Recognition of a TonB family protein by a designed minibinder

The surface covered by the binder, on a TonB family protein from the Klebsiella/Raoultella group, comprised an exposed strand edge, a loop rich in proline and tyrosine, and neighbouring helices bearing both nonpolar and charged side chains. The 79-residue minibinder met it with its second and third helices, a short strand and the flanking loops. Every structure and binding outcome described here was computed, and none was measured.

Target sequence: MPVRISCPSPYYPVSAMANKISGTVTYSAEVNEKGEVTSVDTTGTEIFFRETRSAIRKCKFEPGRPGVARGIIRFRPYQP

Starting binder sequence: SPEEELDRLIERLDPRQRENFRHIKREVARLAREAAAAGESPGAVAAQKADLHRKMREAIREILRTGKGPSVDAPGLQQ

A model of the two together, with the target as the first chain:
Amino acid sequence: MPVRISCPSPYYPVSAMANKISGTVTYSAEVNEKGEVTSVDTTGTEIFFRETRSAIRKCKFEPGRPGVARGIIRFRPYQP
Amino acid sequence: SPEEELDRLIERLDPRQRENFRHIKREVARLAREAAAAGESPGAVAAQKADLHRKMREAIREILRTGKGPSVDAPGLQQ
């Protein structure tokens, strides 16, 4: 089980902001022995995939615990 | 100018939303460069950019008025 040190939060995509689109992304990130993300798969709301992959690729994990890190990201046009 | 107004509106946002909209503005510039590289006329590129900047100003004014804006809920990620 990879142990996360840090990850940046994704930005809101231009087209989603312009059209007030909300959605979710489920991601799976492969983490190597050095704690580096080597690949990212995304499912869910496609308009958010690029910003999600960009952010998750910059995550840093503890070395020596390779595997797959999974998560869900919710993109909302407003927050009560 | 409309772009100067956009910059002033961005500066009024809280730090998280300000960073978000500065990123969006950079993405608008990237889209304009890509459209020009794909052969779209300078007039069409300028109109598309202006339209996106107008939507940004509208969104920011709504955020400032209501306190409600786009957000990313990413458990365990830095903000």

Each mutant was made by editing the binder that was the running best, initially the starting design, and was compared with it.

1. Asp73→Ser changed a residue in the binder's strand whose backbone was hydrogen-bonded to that of target Arg74. The mutant ranked lower and could not be placed reliably on the target. Serine can make the same backbone bond, so that contact did not explain the result; aspartate's charge may have suited the nearby target arginines.

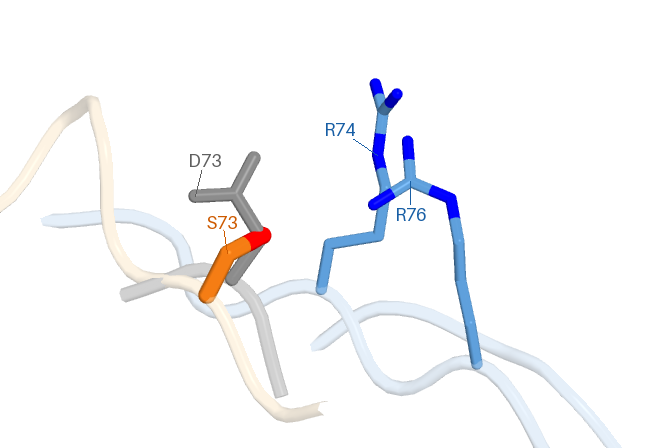
Asp73→Ser, with the old side chain in gray, the new one in orange, and target Arg74 and Arg76 in blue. These views use one predicted model apiece and draw its polar contacts as dashes; the text follows the consensus of the predictions, so the two can differ.

2. Val72→Asp replaced the adjacent strand residue, which rested against target Pro10 and Phe75. Binding was predicted to be worse, and no dependable bound arrangement emerged. A carboxylate probably paid too much to shed its water in this nonpolar site.

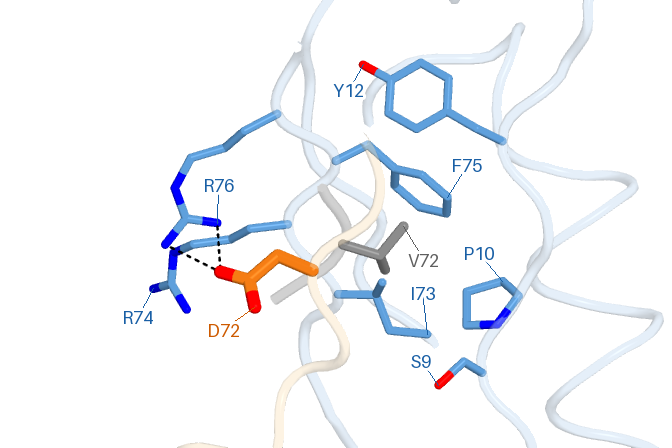
Val72→Asp among target residues including Pro10, Ile73 and Phe75.

3. Asn20→Gln lengthened a side chain in the second helix that hydrogen-bonded to the backbone of target Tyr12. The calculation favored the mutant, which became the running best. Gln20 kept the bond and also lay against target Tyr11 and Tyr12, while binder Glu27 gained a salt bridge to target Arg50. The extra methylene probably improved the fit without sacrificing the amide's bond.

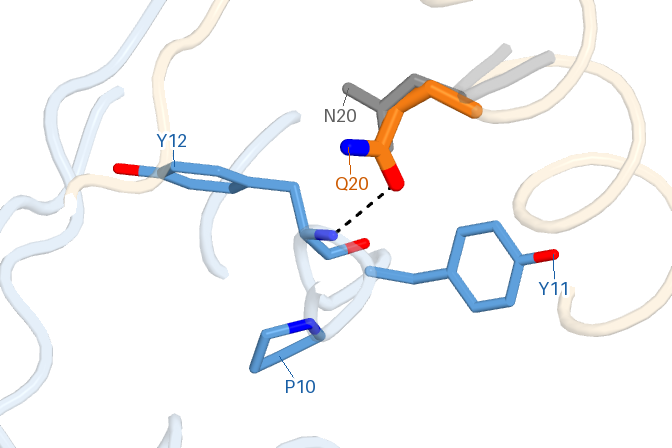
Asn20→Gln beside target Pro10, Tyr11 and Tyr12.

4. His23→Tyr, also in the second helix, exchanged a ring that touched target Tyr11 and Glu51 and hydrogen-bonded to the latter. This mutant was predicted to bind far better, and the edit was carried forward. Tyr23 made the same kinds of contact with the same partners, leaving the size of the gain unexplained. Its larger ring may have fitted more closely, or its hydroxyl may have met the carboxylate at a better angle.

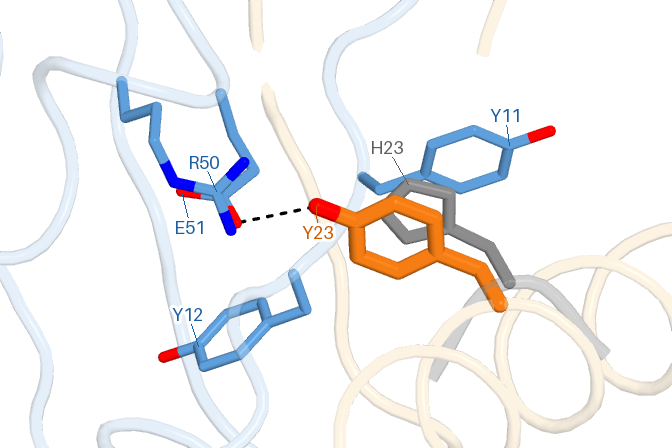
His23→Tyr with target Tyr11, Tyr12, Arg50 and Glu51.

5. Gln78→Leu altered the binder's tail, where the glutamine shared a backbone hydrogen bond with target Cys7. The ranking hardly moved, and the edit was not kept. Leu78 instead leaned on target Ser9, and the backbone of binder Leu77 gained a hydrogen bond to target Arg4. Gains and losses plausibly cancelled.

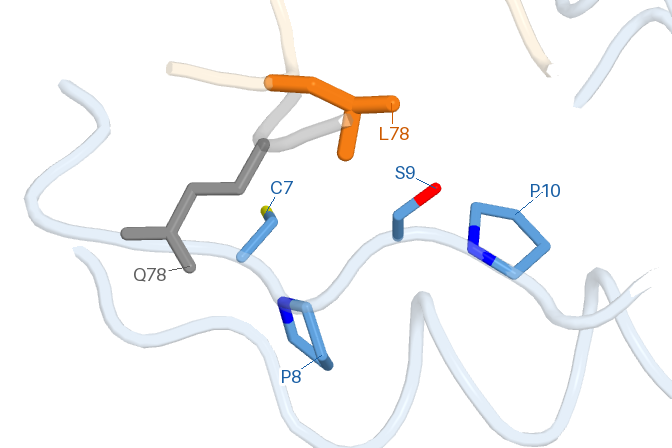
Gln78→Leu near target Cys7 and Ser9, with the old binder laid onto the new pose.

6. Glu62→Trp put a large aromatic group in the third helix, where glutamate contacted target Tyr78 and Pro80. Predicted binding was about the same, so Glu62 stayed. Tryptophan retained those partners and added target Gln79, but binder Ile63 lost touch with Tyr78, suggesting that contact had merely been redistributed.

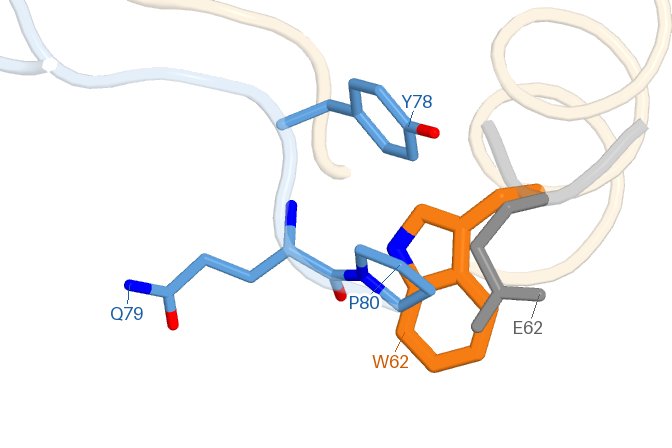
Glu62→Trp beside target Tyr78, Gln79 and Pro80.

7. Gln20→Tyr and Ile63→Val were made together. The glutamine had lain against target Tyr11 and Tyr12, bonding to the latter's backbone, and the isoleucine had touched target Tyr78. The mutant ranked far lower, and its position on the target was uncertain. A bulky ring may have been a poor substitute for the amide, but the shortening at position 63 could also have contributed.

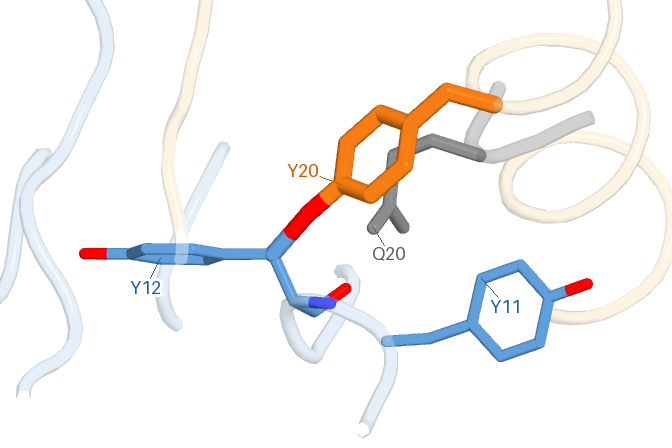
Gln20→Tyr with target Tyr11 and Tyr12.

8. Pro70→Glu and Gln78→Ile changed the loops on either side of the binder's strand. The proline had nestled against target Tyr12, Pro77 and Tyr78, and the glutamine's backbone had bonded to target Cys7. The calculation strongly disfavored the pair. Glu70 kept proline's neighbours, whereas Ile78 shifted to target Ile72 and the backbone of target Arg70. Binder Gln20 gained a bond to the backbone of target Pro10 but lost its packing against Tyr12, and binder Phe21 left target Met17. Either a charge in nonpolar surroundings or the displaced tail could have been responsible.

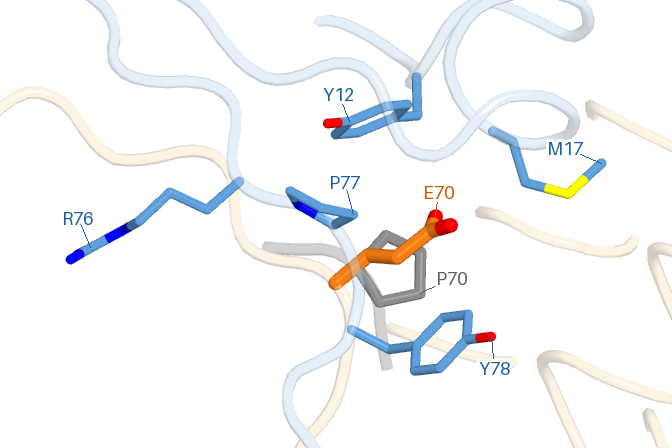
Pro70→Glu among target Tyr12, Met17, Pro77 and Tyr78.

9. Leu52→His replaced a third-helix residue that sat against target Val14. The modelled interaction became much weaker. His52 only grazed target Ala18, although binder Pro70 gained contact with target Met17. The more polar, flat ring probably could not cover the valine as leucine had.

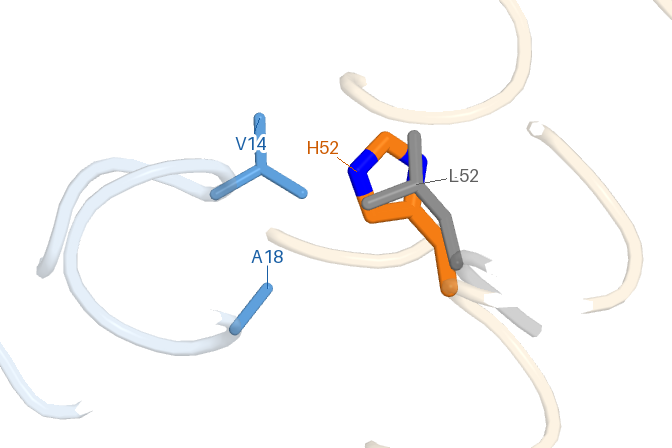
Leu52→His near target Val14 and Ala18.

10. Val72→Leu enlarged the strand residue facing target Pro10 and Phe75. The mutant was predicted to bind far worse. Leu72 kept both partners and reached target Ile73, and binder Val28 met target Val14, but binder Gln20 no longer rested against target Tyr12. Together with the aspartate mutant, this suggested a site suited to a compact, nonpolar, β-branched residue.

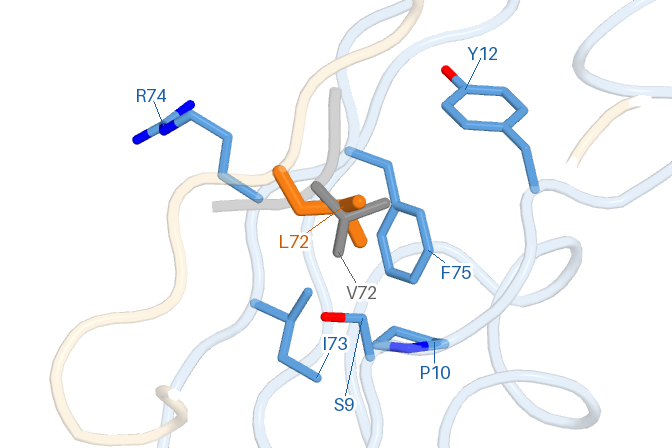
Val72→Leu with target Pro10, Tyr12, Ile73 and Phe75.

11. Arg30→Glu reversed a positive charge in the second helix that lay close to the likewise positive target Arg50. This mutant ranked far below the running best. Glu30 made only glancing contact with Arg50 and formed no salt bridge. The contacts did not explain the loss, though a new negative charge one turn from binder Glu27 might have unsettled the helix.

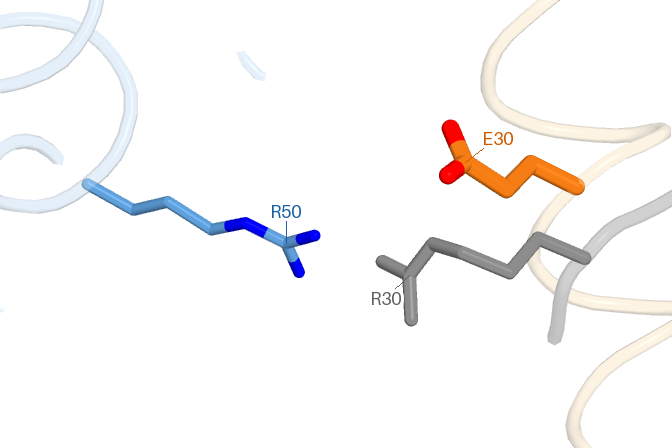
Arg30→Glu near target Arg50.

12. Arg30→Leu and Leu52→Ile removed the charge near target Arg50 and moved the branch point of the side chain touching target Val14. The combination was heavily disfavored by the calculation. Leu30 had no persistent target partner, while Ile52 still met Val14. Binder Glu19 lost its hold on target Tyr11, as did binder Ile63 on target Tyr78. Arginine may have had a structural role that neither replacement filled, but the edit at position 52 could equally have disturbed the fit.

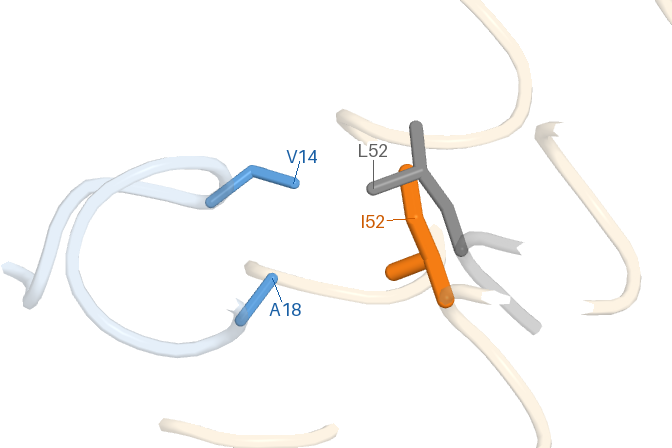
Leu52→Ile beside target Val14 and Ala18.

13. Ala74→Ser and Pro75→Gln altered the loop after the strand, where alanine contacted target Ile73 and proline brushed target Arg4 and Ile72. The calculation showed no clear preference, and neither edit was retained. Ser74 lightly touched Ile72 and Ile73, and Gln75 skimmed Ile72. These side chains probably contributed little.

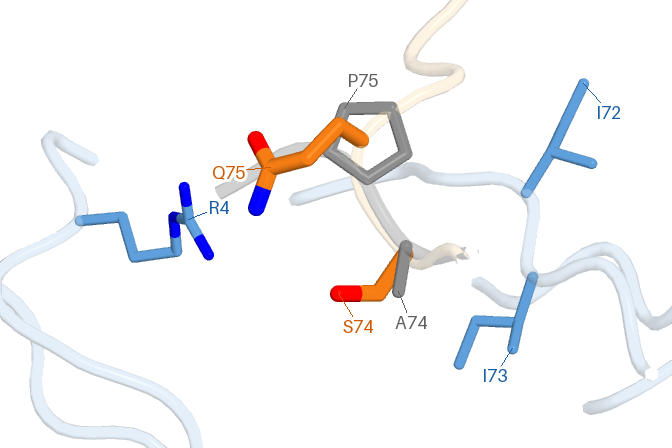
Ala74→Ser and Pro75→Gln with target Arg4, Ile72 and Ile73.

14. Ala59→Phe and Pro70→Leu changed a third-helix residue touching target Tyr78 and the loop residue lying against target Tyr12, Pro77 and Tyr78. The modelled interaction grew stronger, and both edits entered the running best. Phe59 spanned target Met17 and Tyr78, while Leu70 contacted Tyr12, Met17 and Pro77. Binder Gly69 gained a backbone hydrogen bond with target Gln79, and binder Ser71 settled against target Arg76 and Gln79, although binder Ile63 parted from Tyr78. Fuller burial of the methionine was a likely benefit, but neither edit could be credited alone.

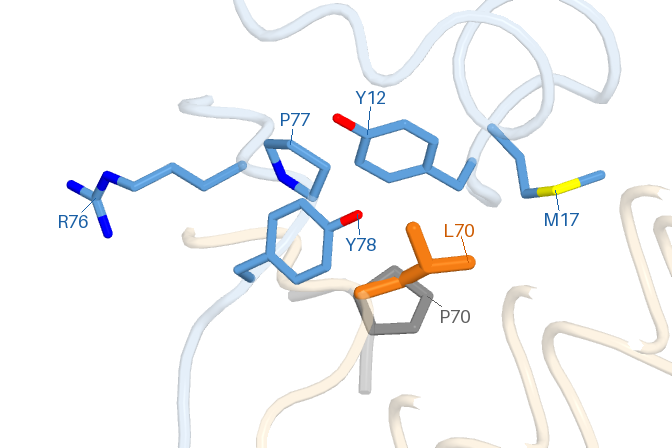
Pro70→Leu among target Tyr12, Met17, Pro77 and Tyr78.

15. Leu77→Ile reshaped a tail residue in contact with target Cys7 and Ile56. The mutant ranked about level with the running best and was set aside. Ile77 kept Cys7 but exchanged Ile56 for target Arg4, Tyr27, Phe61 and Ala69. The tail seemed able to adopt different arrangements of similar merit.

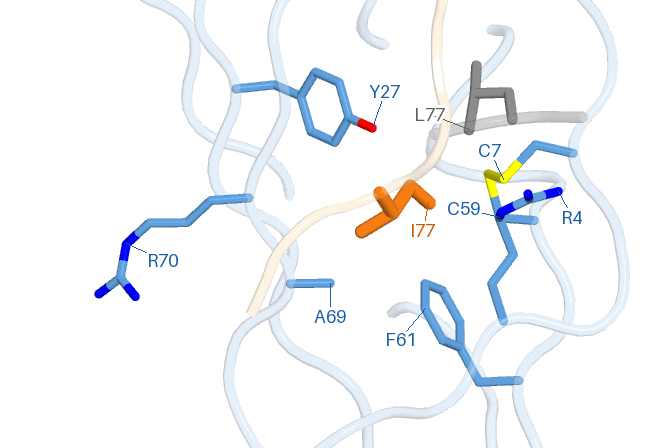
Leu77→Ile near target Arg4, Cys7, Tyr27, Phe61 and Ala69, with the old binder laid onto the new pose.

16. Pro2→Ser changed the start of the first helix, which had no lasting contact with the target. Predicted binding was essentially unchanged, and proline was kept. Serine also stayed clear of the target, which probably accounted for the indifference.

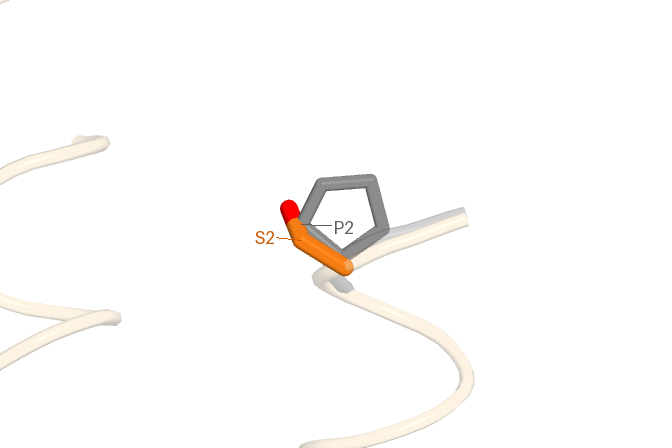
Pro2→Ser, with no target residue close enough to be drawn.

17. Glu19→Lys reversed the charge of a second-helix residue that lay against target Tyr11 and hydrogen-bonded to it. The mutant ranked about the same, leaving the running best in place. Lys19 lost the hydrogen bond but still rested on the tyrosine, suggesting that the bond was dispensable.

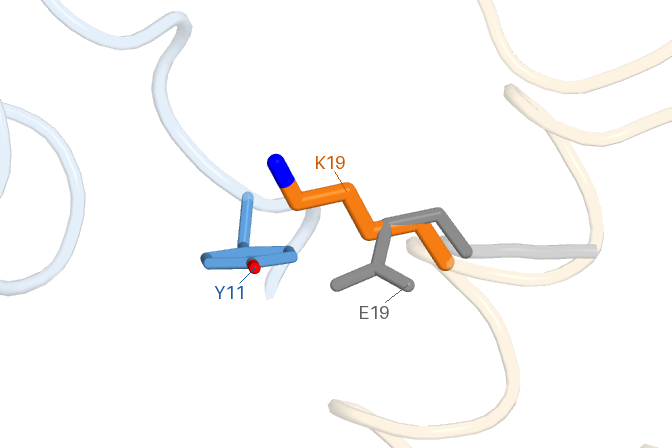
Glu19→Lys beside target Tyr11.

The best design overall was mutant 14, which carried Asn20→Gln, His23→Tyr, Ala59→Phe and Pro70→Leu. It was predicted to bind far better than the starting design, and its interface was modelled with confidence.

Final binder sequence: SPEEELDRLIERLDPRQREQFRYIKREVARLAREAAAAGESPGAVAAQKADLHRKMREFIREILRTGKGLSVDAPGLQQ

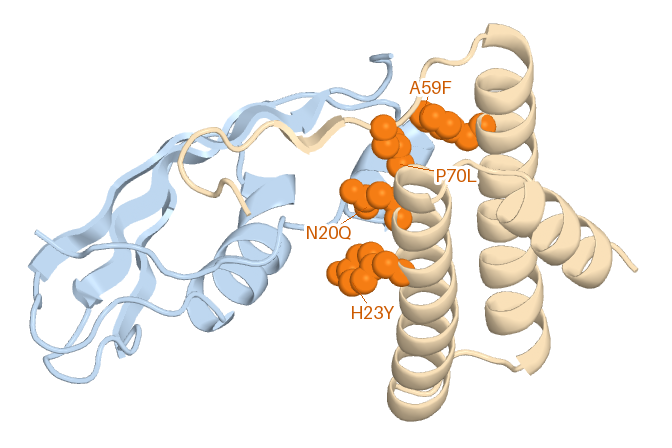
The whole final complex, with the target in pale blue, the binder in pale orange and the side chains that differ from the start as orange spheres.

The predictions favored a binder that joined helical packing to backbone pairing along the target's strand edge. In the second helix they preferred glutamine at position 20, bonding to the backbone of target Tyr12, and especially tyrosine at 23, touching target Tyr11 and bonding to target Glu51. Around target Val14 and Met17 they favored a nonpolar cover, supplied by binder Phe21, Ile24, Leu52 and Met56 and the jointly introduced Phe59 and Leu70. Binder Gly69, Ser71 and Asp73 paired with the backbone of target Gln79, Arg76 and Arg74, respectively, with a compact valine preferred at position 72 against target Pro10 and Phe75.

The calculations disfavored aspartate or leucine at binder position 72, serine at 73, histidine at 52 and glutamate at 30, even though the last removed an apparent charge repulsion. The pairs Tyr20 with Val63, Glu70 with Ile78, and Leu30 with Ile52 were also disfavored, with individual blame unresolved. Positions 2, 19 and 62 and much of the tail tolerated the other edits tried, and touching more of the target did not by itself improve predicted binding.